# Substitutions in a minibinder against a staphylococcal helix-turn-helix protein

The target is a helix-turn-helix domain-containing protein from Staphylococcus.

Target sequence: METLNNILATNIRVAMAKENISITKLHLITGVARSSITDYRKGAVKQINLANLNKIANALNTKVSSLFLEGDSNGTNNHTTNQSGS

Starting binder sequence: SDEEDEELLEEEALQVLFYLFYKAEKTGNRRLLQVARQLQEMLENSNGRLAPLYRKLEKAILSGNREKIEKVLNSFGISYDGILEEAEEELQ

Predicted structure:
């Protein structure tokens, strides 16, 4: 579950940043509880509710299937560690 | 009704699983395959009634057998051509 949660969390955080949508605004658009949105963003999800994820994806102008895809196409710059900088 | 909403959620789950497994198979993306299997496990735990269909879909997609894929999708009224067309657009 760690791999799925991490990819889902990253894609939701990136999509919210791209659309400039706050947790509160996303809650108001979708009806999804703020605590649930926070759990998605933190990668702390134990259960998947595809209806809620579909509402989130639509609010973020993306497909629910795209939220499970890893890749640079979502525009994330994930530079880590100093060792990669040499 | 709740029954109609449940059927829509089940159909949506099948479509998402199809897309992830299909893309993982076509691209050879092992991490995507892992994600697809993890999602399948979570969905089976939430709604065990459809677990046999999810397992059949996984096996059919990974075998590359179109007829088996169509059979699973058709059992839930999903058009293979429609879902495939959408999935191939995402491969670009």
């Amino acid at each position: 579950m760690e791999t799925l949660n991490n990819i889902l969390a990253t894609n939701i955080r990136v999509a919210m940043a791209k659309e400039n949508i706050s947790i509160t605004k996303l809650h108001l658009i979708t009806g999804v509880a703020r605590s649930s949105i926070t759990d998605y963003r933190k990668g702390a999800v134990k259960q998947i509710n595809l209806a809620n994820l579909n509402k989130i994806a639509n609010a973020l102008n993306t497909k629910v299937s795209s939220l499970f895809l890893e890749g640079d196409s979502n525009g994330t710059n994930n530079h880590t560690t100093n060792q990669s900088g040499s | 009704s709740d029954e109609e909403d449940e059927e829509l959620l089940e159909e949506e789950a099948l479509q998402v699983l199809f897309y992830l497994f299909y893309k993982a198979e076509k691209t050879g993306n092992r991490r995507l395959l892992q994600v697809a299997r993890q999602l399948q496990e979570m969905l089976e735990n939430s709604n065990g009634r459809l677990a046999p269909l999810y397992r059949k879909l996984e096996k059919a997609i990974l075998s590359g057998n179109r007829e088996k894929i169509e059979k699973v999708l058709n059992s839930f009224g999903i058009s293979y051509d429609g879902i495939l067309e959408e999935a191939e657009e995402e491969l670009q």

All structures and binding effects described here are computed rather than measured.

## L20M

Leu20, in binder helix 1, rests against target Phe68. Methionine here is predicted to be damaging, so the starting design remains the parent sequence, the one on which variants are built. No reliable pose emerges, but a flexible chain may fit the ring less well than leucine.

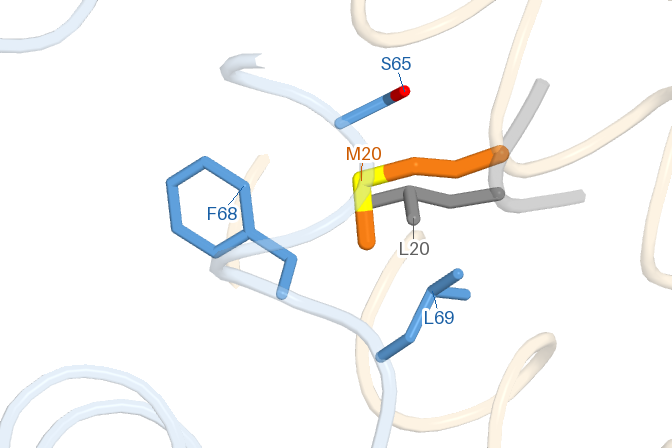
L20M near target Ser65, Phe68 and Leu69, with the old side chain gray, the new one orange and target residues blue. These views use one predicted model apiece and draw its polar contacts as dashes; some don't hold up in repeat predictions, and the text doesn't count them.

## S46Q

Ser46, in binder helix 2, has no consistent target contact. With glutamine, predicted binding is improved, and S46Q joins the parent sequence. Gln46 lies against target loop residues Gln47 and Ile48 and hydrogen-bonds to the Ile48 backbone, which serine is probably too short to reach.

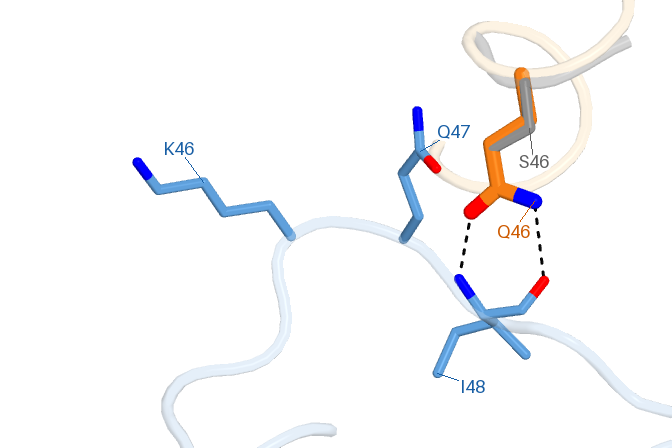
S46Q beside target Lys46, Gln47 and Ile48, with the old binder superimposed on the new pose.

## L9N/Q46S

Binder Leu9, in helix 1, touches target Asn49 and Leu50, while binder Gln46 holds the Ile48 backbone. The pair is computed to be unfavorable and is dropped. Asn9 only grazes the target and Ser46 loses contact, despite gains elsewhere. Undoing S46Q probably contributes; the effect of L9N is not isolated.

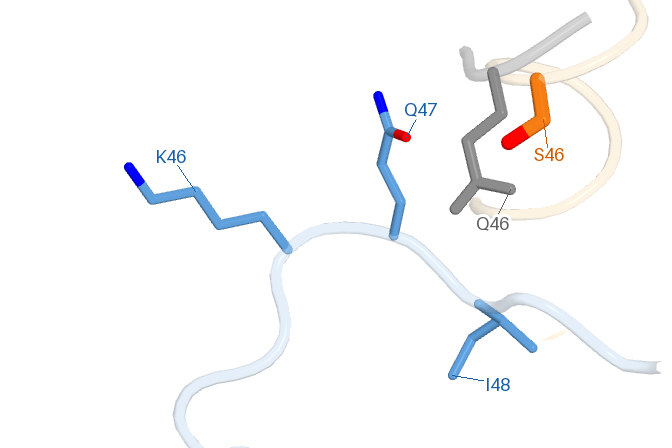
Q46S beside target Lys46, Gln47 and Ile48.

## L20I/L91Y

Binder Leu20 meets target Phe68, whereas Leu91, in binder helix 5, has no stable target partner. Predicted binding is reduced, and the parent sequence stands. Ile20 still meets Phe68 and Tyr91 adds no contact, but binder Glu90 loses its salt bridge to target Lys63. Either substitution could be responsible.

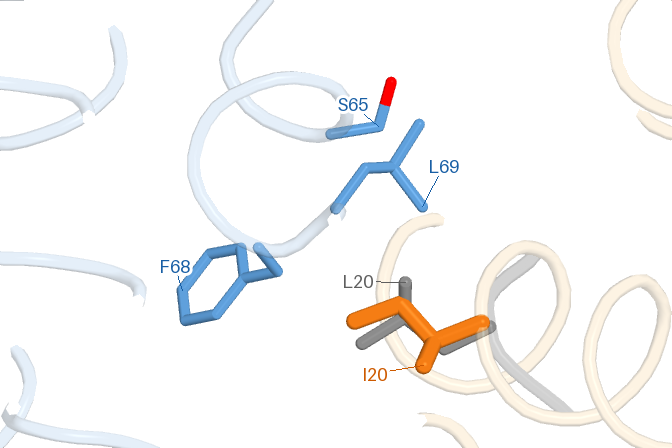
L20I near target Ser65, Phe68 and Leu69.

## Y19W/N29A

Tyr19, in binder helix 1, contacts target Ser65 and Leu69, and binder loop residue Asn29 brushes target Ser73. The substitutions are predicted to be tolerated but are not kept. Trp19 retains only Ser65, Ala29 makes no lasting contact, and binder Met42 loses target Leu4. A larger ring seems to offer little.

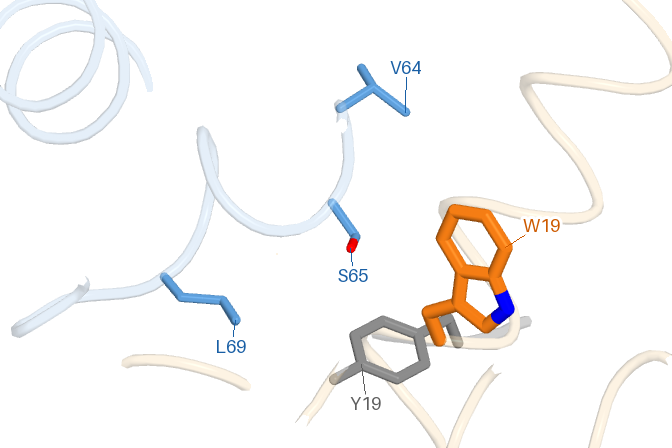
Y19W near target Val64, Ser65 and Leu69.

## E90D

Glu90, in binder helix 5, forms a salt bridge with target Lys63. Predicted binding is essentially unchanged with aspartate, and the parent sequence stays. The shorter side chain loses the bridge, suggesting that this ion pair contributes little.

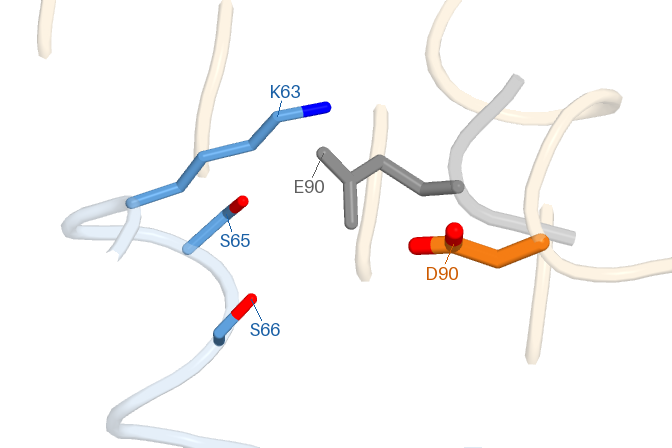
E90D near target Lys63, Ser65 and Ser66.

## L9Q

Binder Leu9 sits against target Asn49 and Leu50. Glutamine is predicted to be advantageous and is carried forward. It keeps the Asn49 contact and hydrogen-bonds to the backbone of target Ile48. Loops often leave backbone polar groups available, which may explain why an amide of this length suits the site.

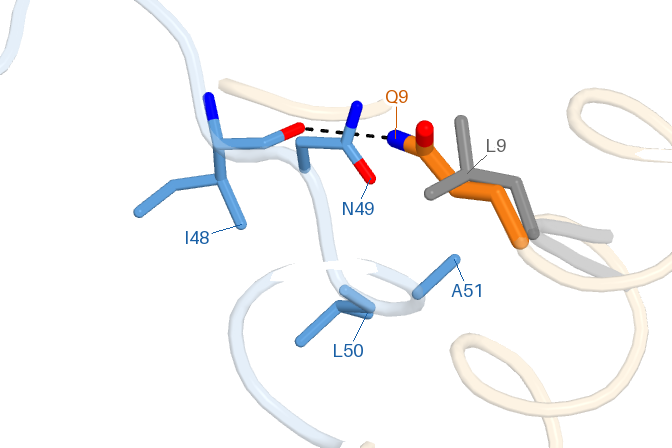
L9Q beside target Ile48, Asn49, Leu50 and Ala51.

## P52R

Pro52, in binder helix 3, makes no persistent target contact. Arginine leaves predicted binding about the same and is not adopted. It also finds no partner, probably because the position lies outside the interface.

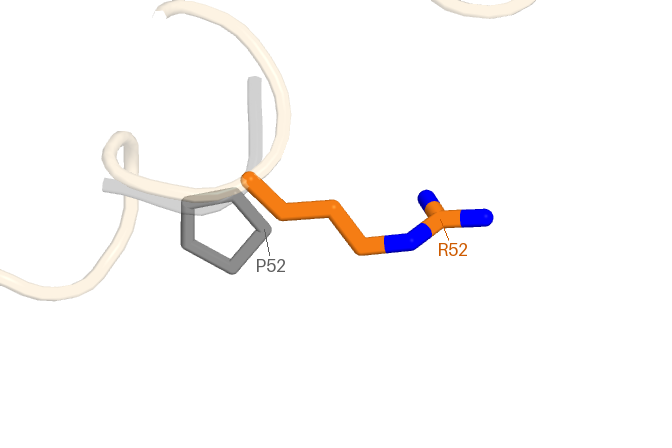
P52R, with no target residue near enough to draw.

## Y19I

Binder Tyr19 leans on target Ser65 and Leu69. Isoleucine is predicted to be tolerated, though the parent sequence keeps tyrosine. Ile19 touches only Ser65; binder Glu89 gains a salt bridge to target Lys63, and binder Gln9 loses target Asn49. The aromatic ring appears dispensable.

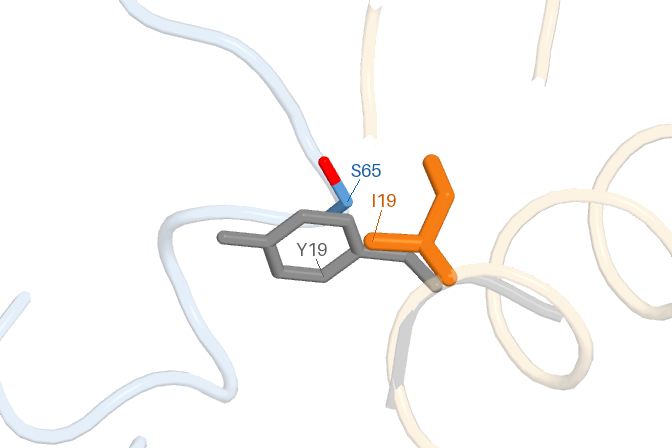
Y19I beside target Ser65, with the old binder superimposed on the new pose.

## E12Y/L39R

Glu12, in binder helix 1, contacts target Leu50 and Asn54; Leu39, in binder helix 2, nestles among target Leu4, Ile48 and Phe68. This variant is computed to be strongly unfavorable and is discarded. It has no dependable pose. Burying arginine's charge among hydrophobic residues is a plausible cause, although the bulky tyrosine may also contribute.

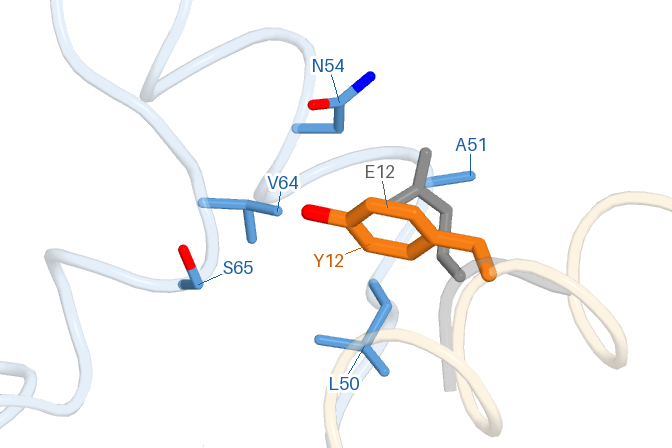
E12Y, overlaid on the earlier pose, near target Leu50, Ala51, Asn54, Val64 and Ser65.

## K23I

Lys23, in binder helix 1, lies against target Leu69. Predicted binding is greatly reduced by isoleucine, so lysine stays. The variant cannot be placed on the target with confidence, leaving no contacts to explain the loss.

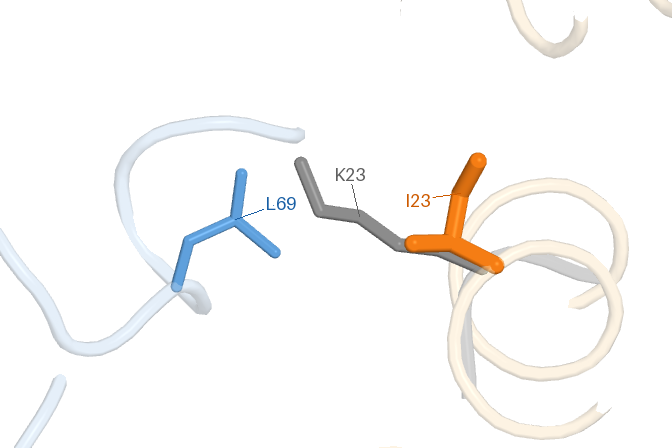
K23I, overlaid on the earlier pose, near target Leu69.

## Q34E

Gln34, in binder helix 2, touches and hydrogen-bonds to target Thr3. Glutamate is predicted to be tolerated, without entering the parent sequence. Both interactions persist, presumably because either side chain can accept a hydrogen bond.

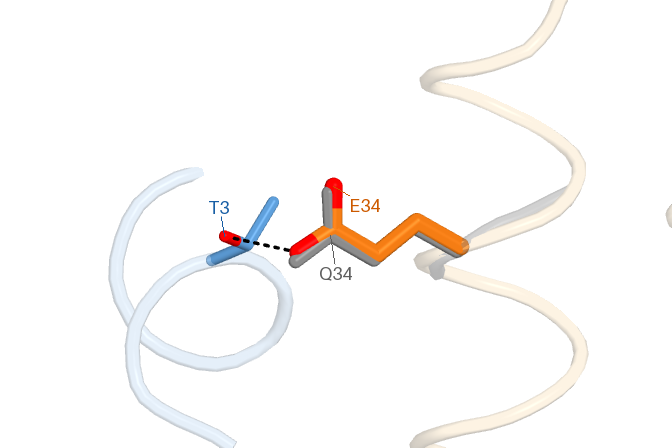
Q34E beside target Thr3.

## A13W/Q38H

Ala13, in binder helix 1, scarcely reaches target Leu50. Gln38, in binder helix 2, contacts target Met1 and Leu4 and hydrogen-bonds to the Leu4 backbone. Together the substitutions are predicted to be severely damaging, and neither is kept. Trp13 reaches target Ile48, Leu50, Leu53 and Phe68, but His38 loses Met1 and the hydrogen bond, and binder Gln9 and Leu43 lose packing. Crowding by tryptophan, the missing bond or both may outweigh the added contact.

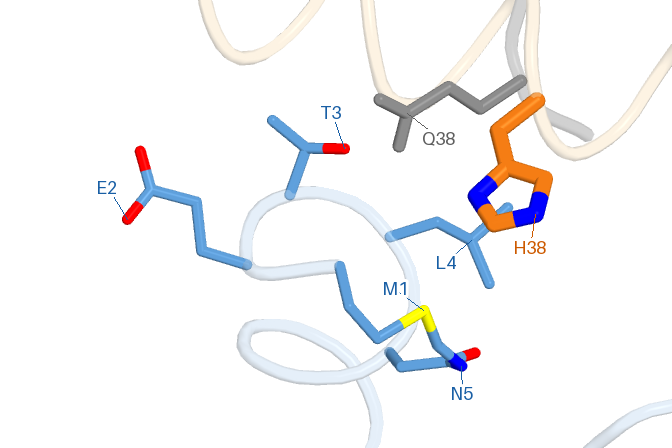
Q38H near target Met1, Glu2, Thr3, Leu4 and Asn5.

## Y19F

This substitution removes the hydroxyl from binder Tyr19, which touches target Ser65 and Leu69. Predicted binding is practically unchanged, and the parent sequence is retained. Phe19 keeps only Ser65, as tryptophan and isoleucine do, suggesting a permissive position.

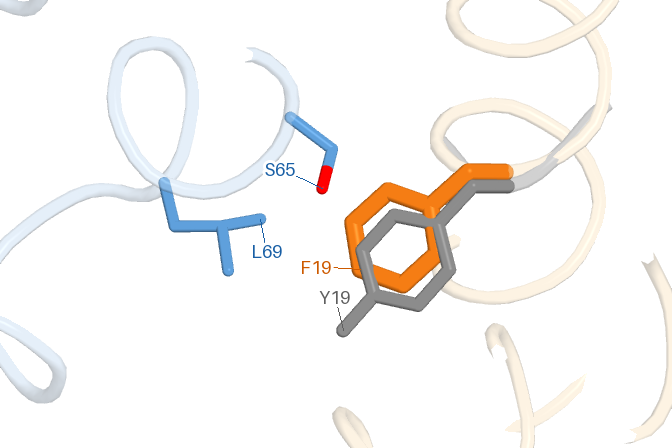
Y19F near target Ser65 and Leu69.

## Q9S/L32R

Binder Gln9 bonds to the backbone of target Ile48, and Leu32, in binder helix 2, rests on target Leu69. The combination is computed to be unfavorable and is set aside. Arg32 keeps Leu69 and adds a hydrogen bond to target Ser73, while Ser9 loses the backbone bond. Serine's short reach is a likely cause, though it is not tested alone.

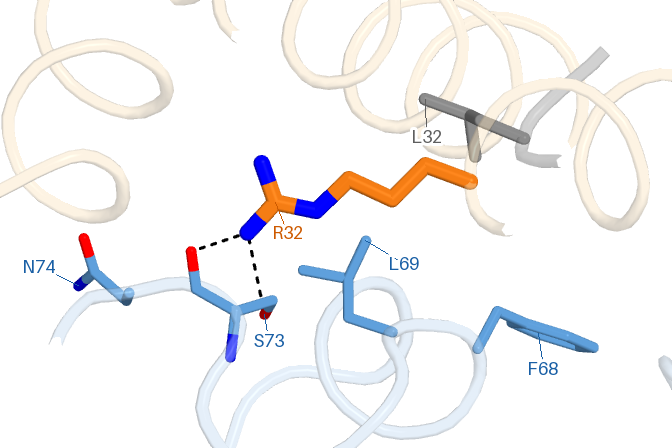
L32R near target Phe68, Leu69, Ser73 and Asn74.

## E12L/E90M

Binder Glu12 lies against target Leu50 and Asn54, and binder Glu90 pairs with target Lys63. Predicted binding is improved, and both substitutions enter the parent sequence. Leu12 adds target Ala51 to its neighbors, while binder Gln9 gains hydrogen bonds to the Leu50 and Ala51 backbone. Met90 only skims target Ser65, Ser66 and Leu69. Leucine may seat helix 1 better on this largely nonpolar patch, but the two effects cannot be separated.

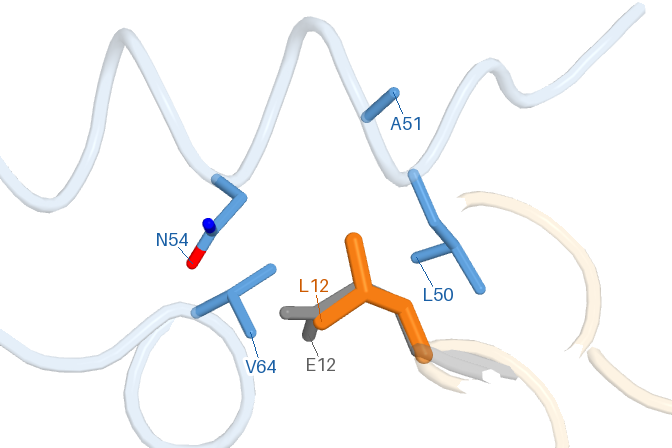
E12L near target Leu50, Ala51, Asn54 and Val64, with the old binder superimposed on the new pose.

## L91M

Binder Leu91 has no regular target contact. Methionine is predicted to be tolerated and is not carried forward. It likewise stays clear of the target, which probably explains the neutral result.

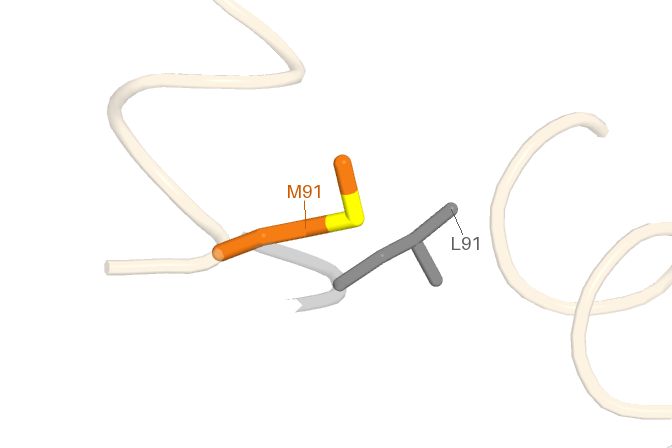
L91M, with the old binder superimposed on the new pose and no target residue near enough to draw.

## Y19I/K23I

In the current parent sequence, binder Tyr19 touches target Ser65 and binder Lys23 only brushes target Leu69. The double substitution is predicted to be advantageous and is adopted. Ile19 keeps Ser65, while Ile23 and binder Leu20 both settle against Leu69, suggesting tighter hydrophobic packing. Singly, in an earlier parent sequence, Y19I is computed to be neutral and K23I strongly unfavorable. The benefit therefore seems to depend on their pairing, on E12L/E90M or on both.

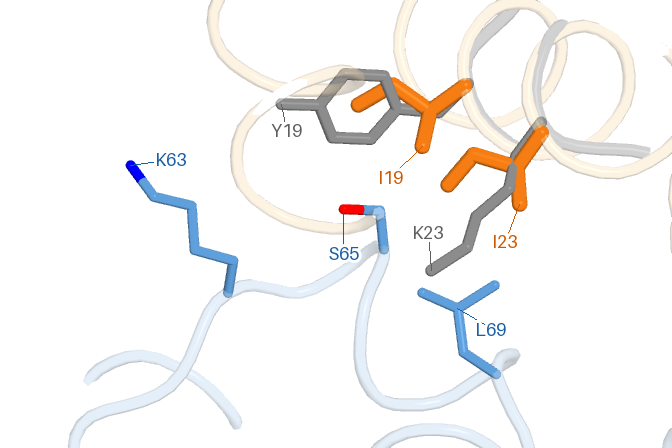
Y19I/K23I near target Lys63, Ser65 and Leu69.

## E10R/F18Y

Neither Glu10 nor Phe18, both in binder helix 1, steadily engages the target. Predicted binding is nearly unchanged, and the pair is not retained. The new side chains also lack partners, and binder Gln9's added contacts with target Asn49 and Ala51 bring no evident benefit.

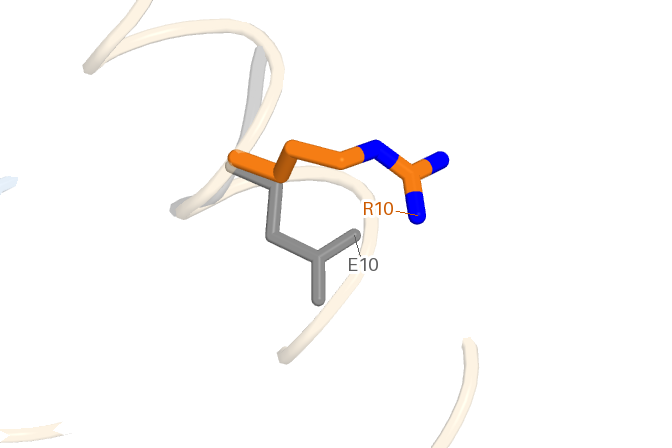
E10R, with no target residue near enough to draw.

## The final design: L9Q/E12L/Y19I/K23I/S46Q/E90M

The best design overall is computed to be far more favorable than the starting one, and its interface is predicted with confidence.

Final binder sequence: SDEEDEELQEELALQVLFILFYIAEKTGNRRLLQVARQLQEMLENQNGRLAPLYRKLEKAILSGNREKIEKVLNSFGISYDGILEEAEEMLQ

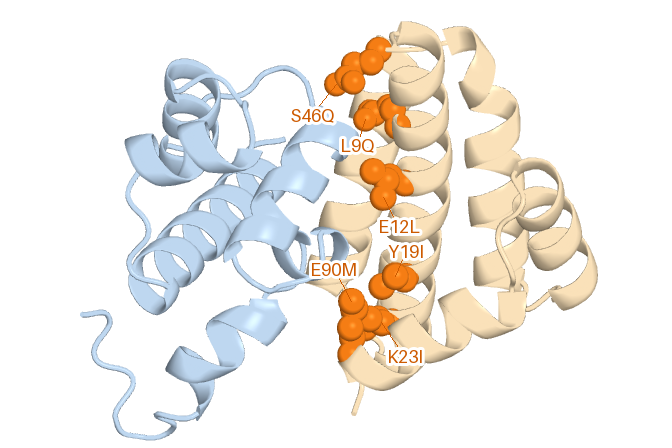
The final complex, with the target pale blue, the binder pale orange and side chains that differ from the start as orange spheres.

## What the predictions favor

The predictions favor hydrophobic side chains along binder helices 1 and 2. Binder Val16, Leu20, Val35, Leu39 and Met42 together cover target Leu4, Ile48 and Phe68. Binder Leu12 and Leu43 meet target Leu50, and binder Leu20, Ile23 and Leu32 gather around target Leu69, although Ile23 is favored only alongside other substitutions.

Around this core, they favor glutamines that reach the target backbone: binder Gln9 and Gln46 at the segment from Ile48 to Ala51, and probably binder Gln38 at the target's N-terminus. Binder Arg31 pairs with target Glu70, but its importance is untested. The salt bridge to target Lys63 appears dispensable, and binder positions 19, 34, 52 and 91 tolerate the single substitutions tried.

The predictions argue against methionine at binder position 20. Less directly, since the evidence comes from paired substitutions, they also discourage short polar residues at 9, bulky rings at 12 or 13, histidine at 38 and a buried charge at 39.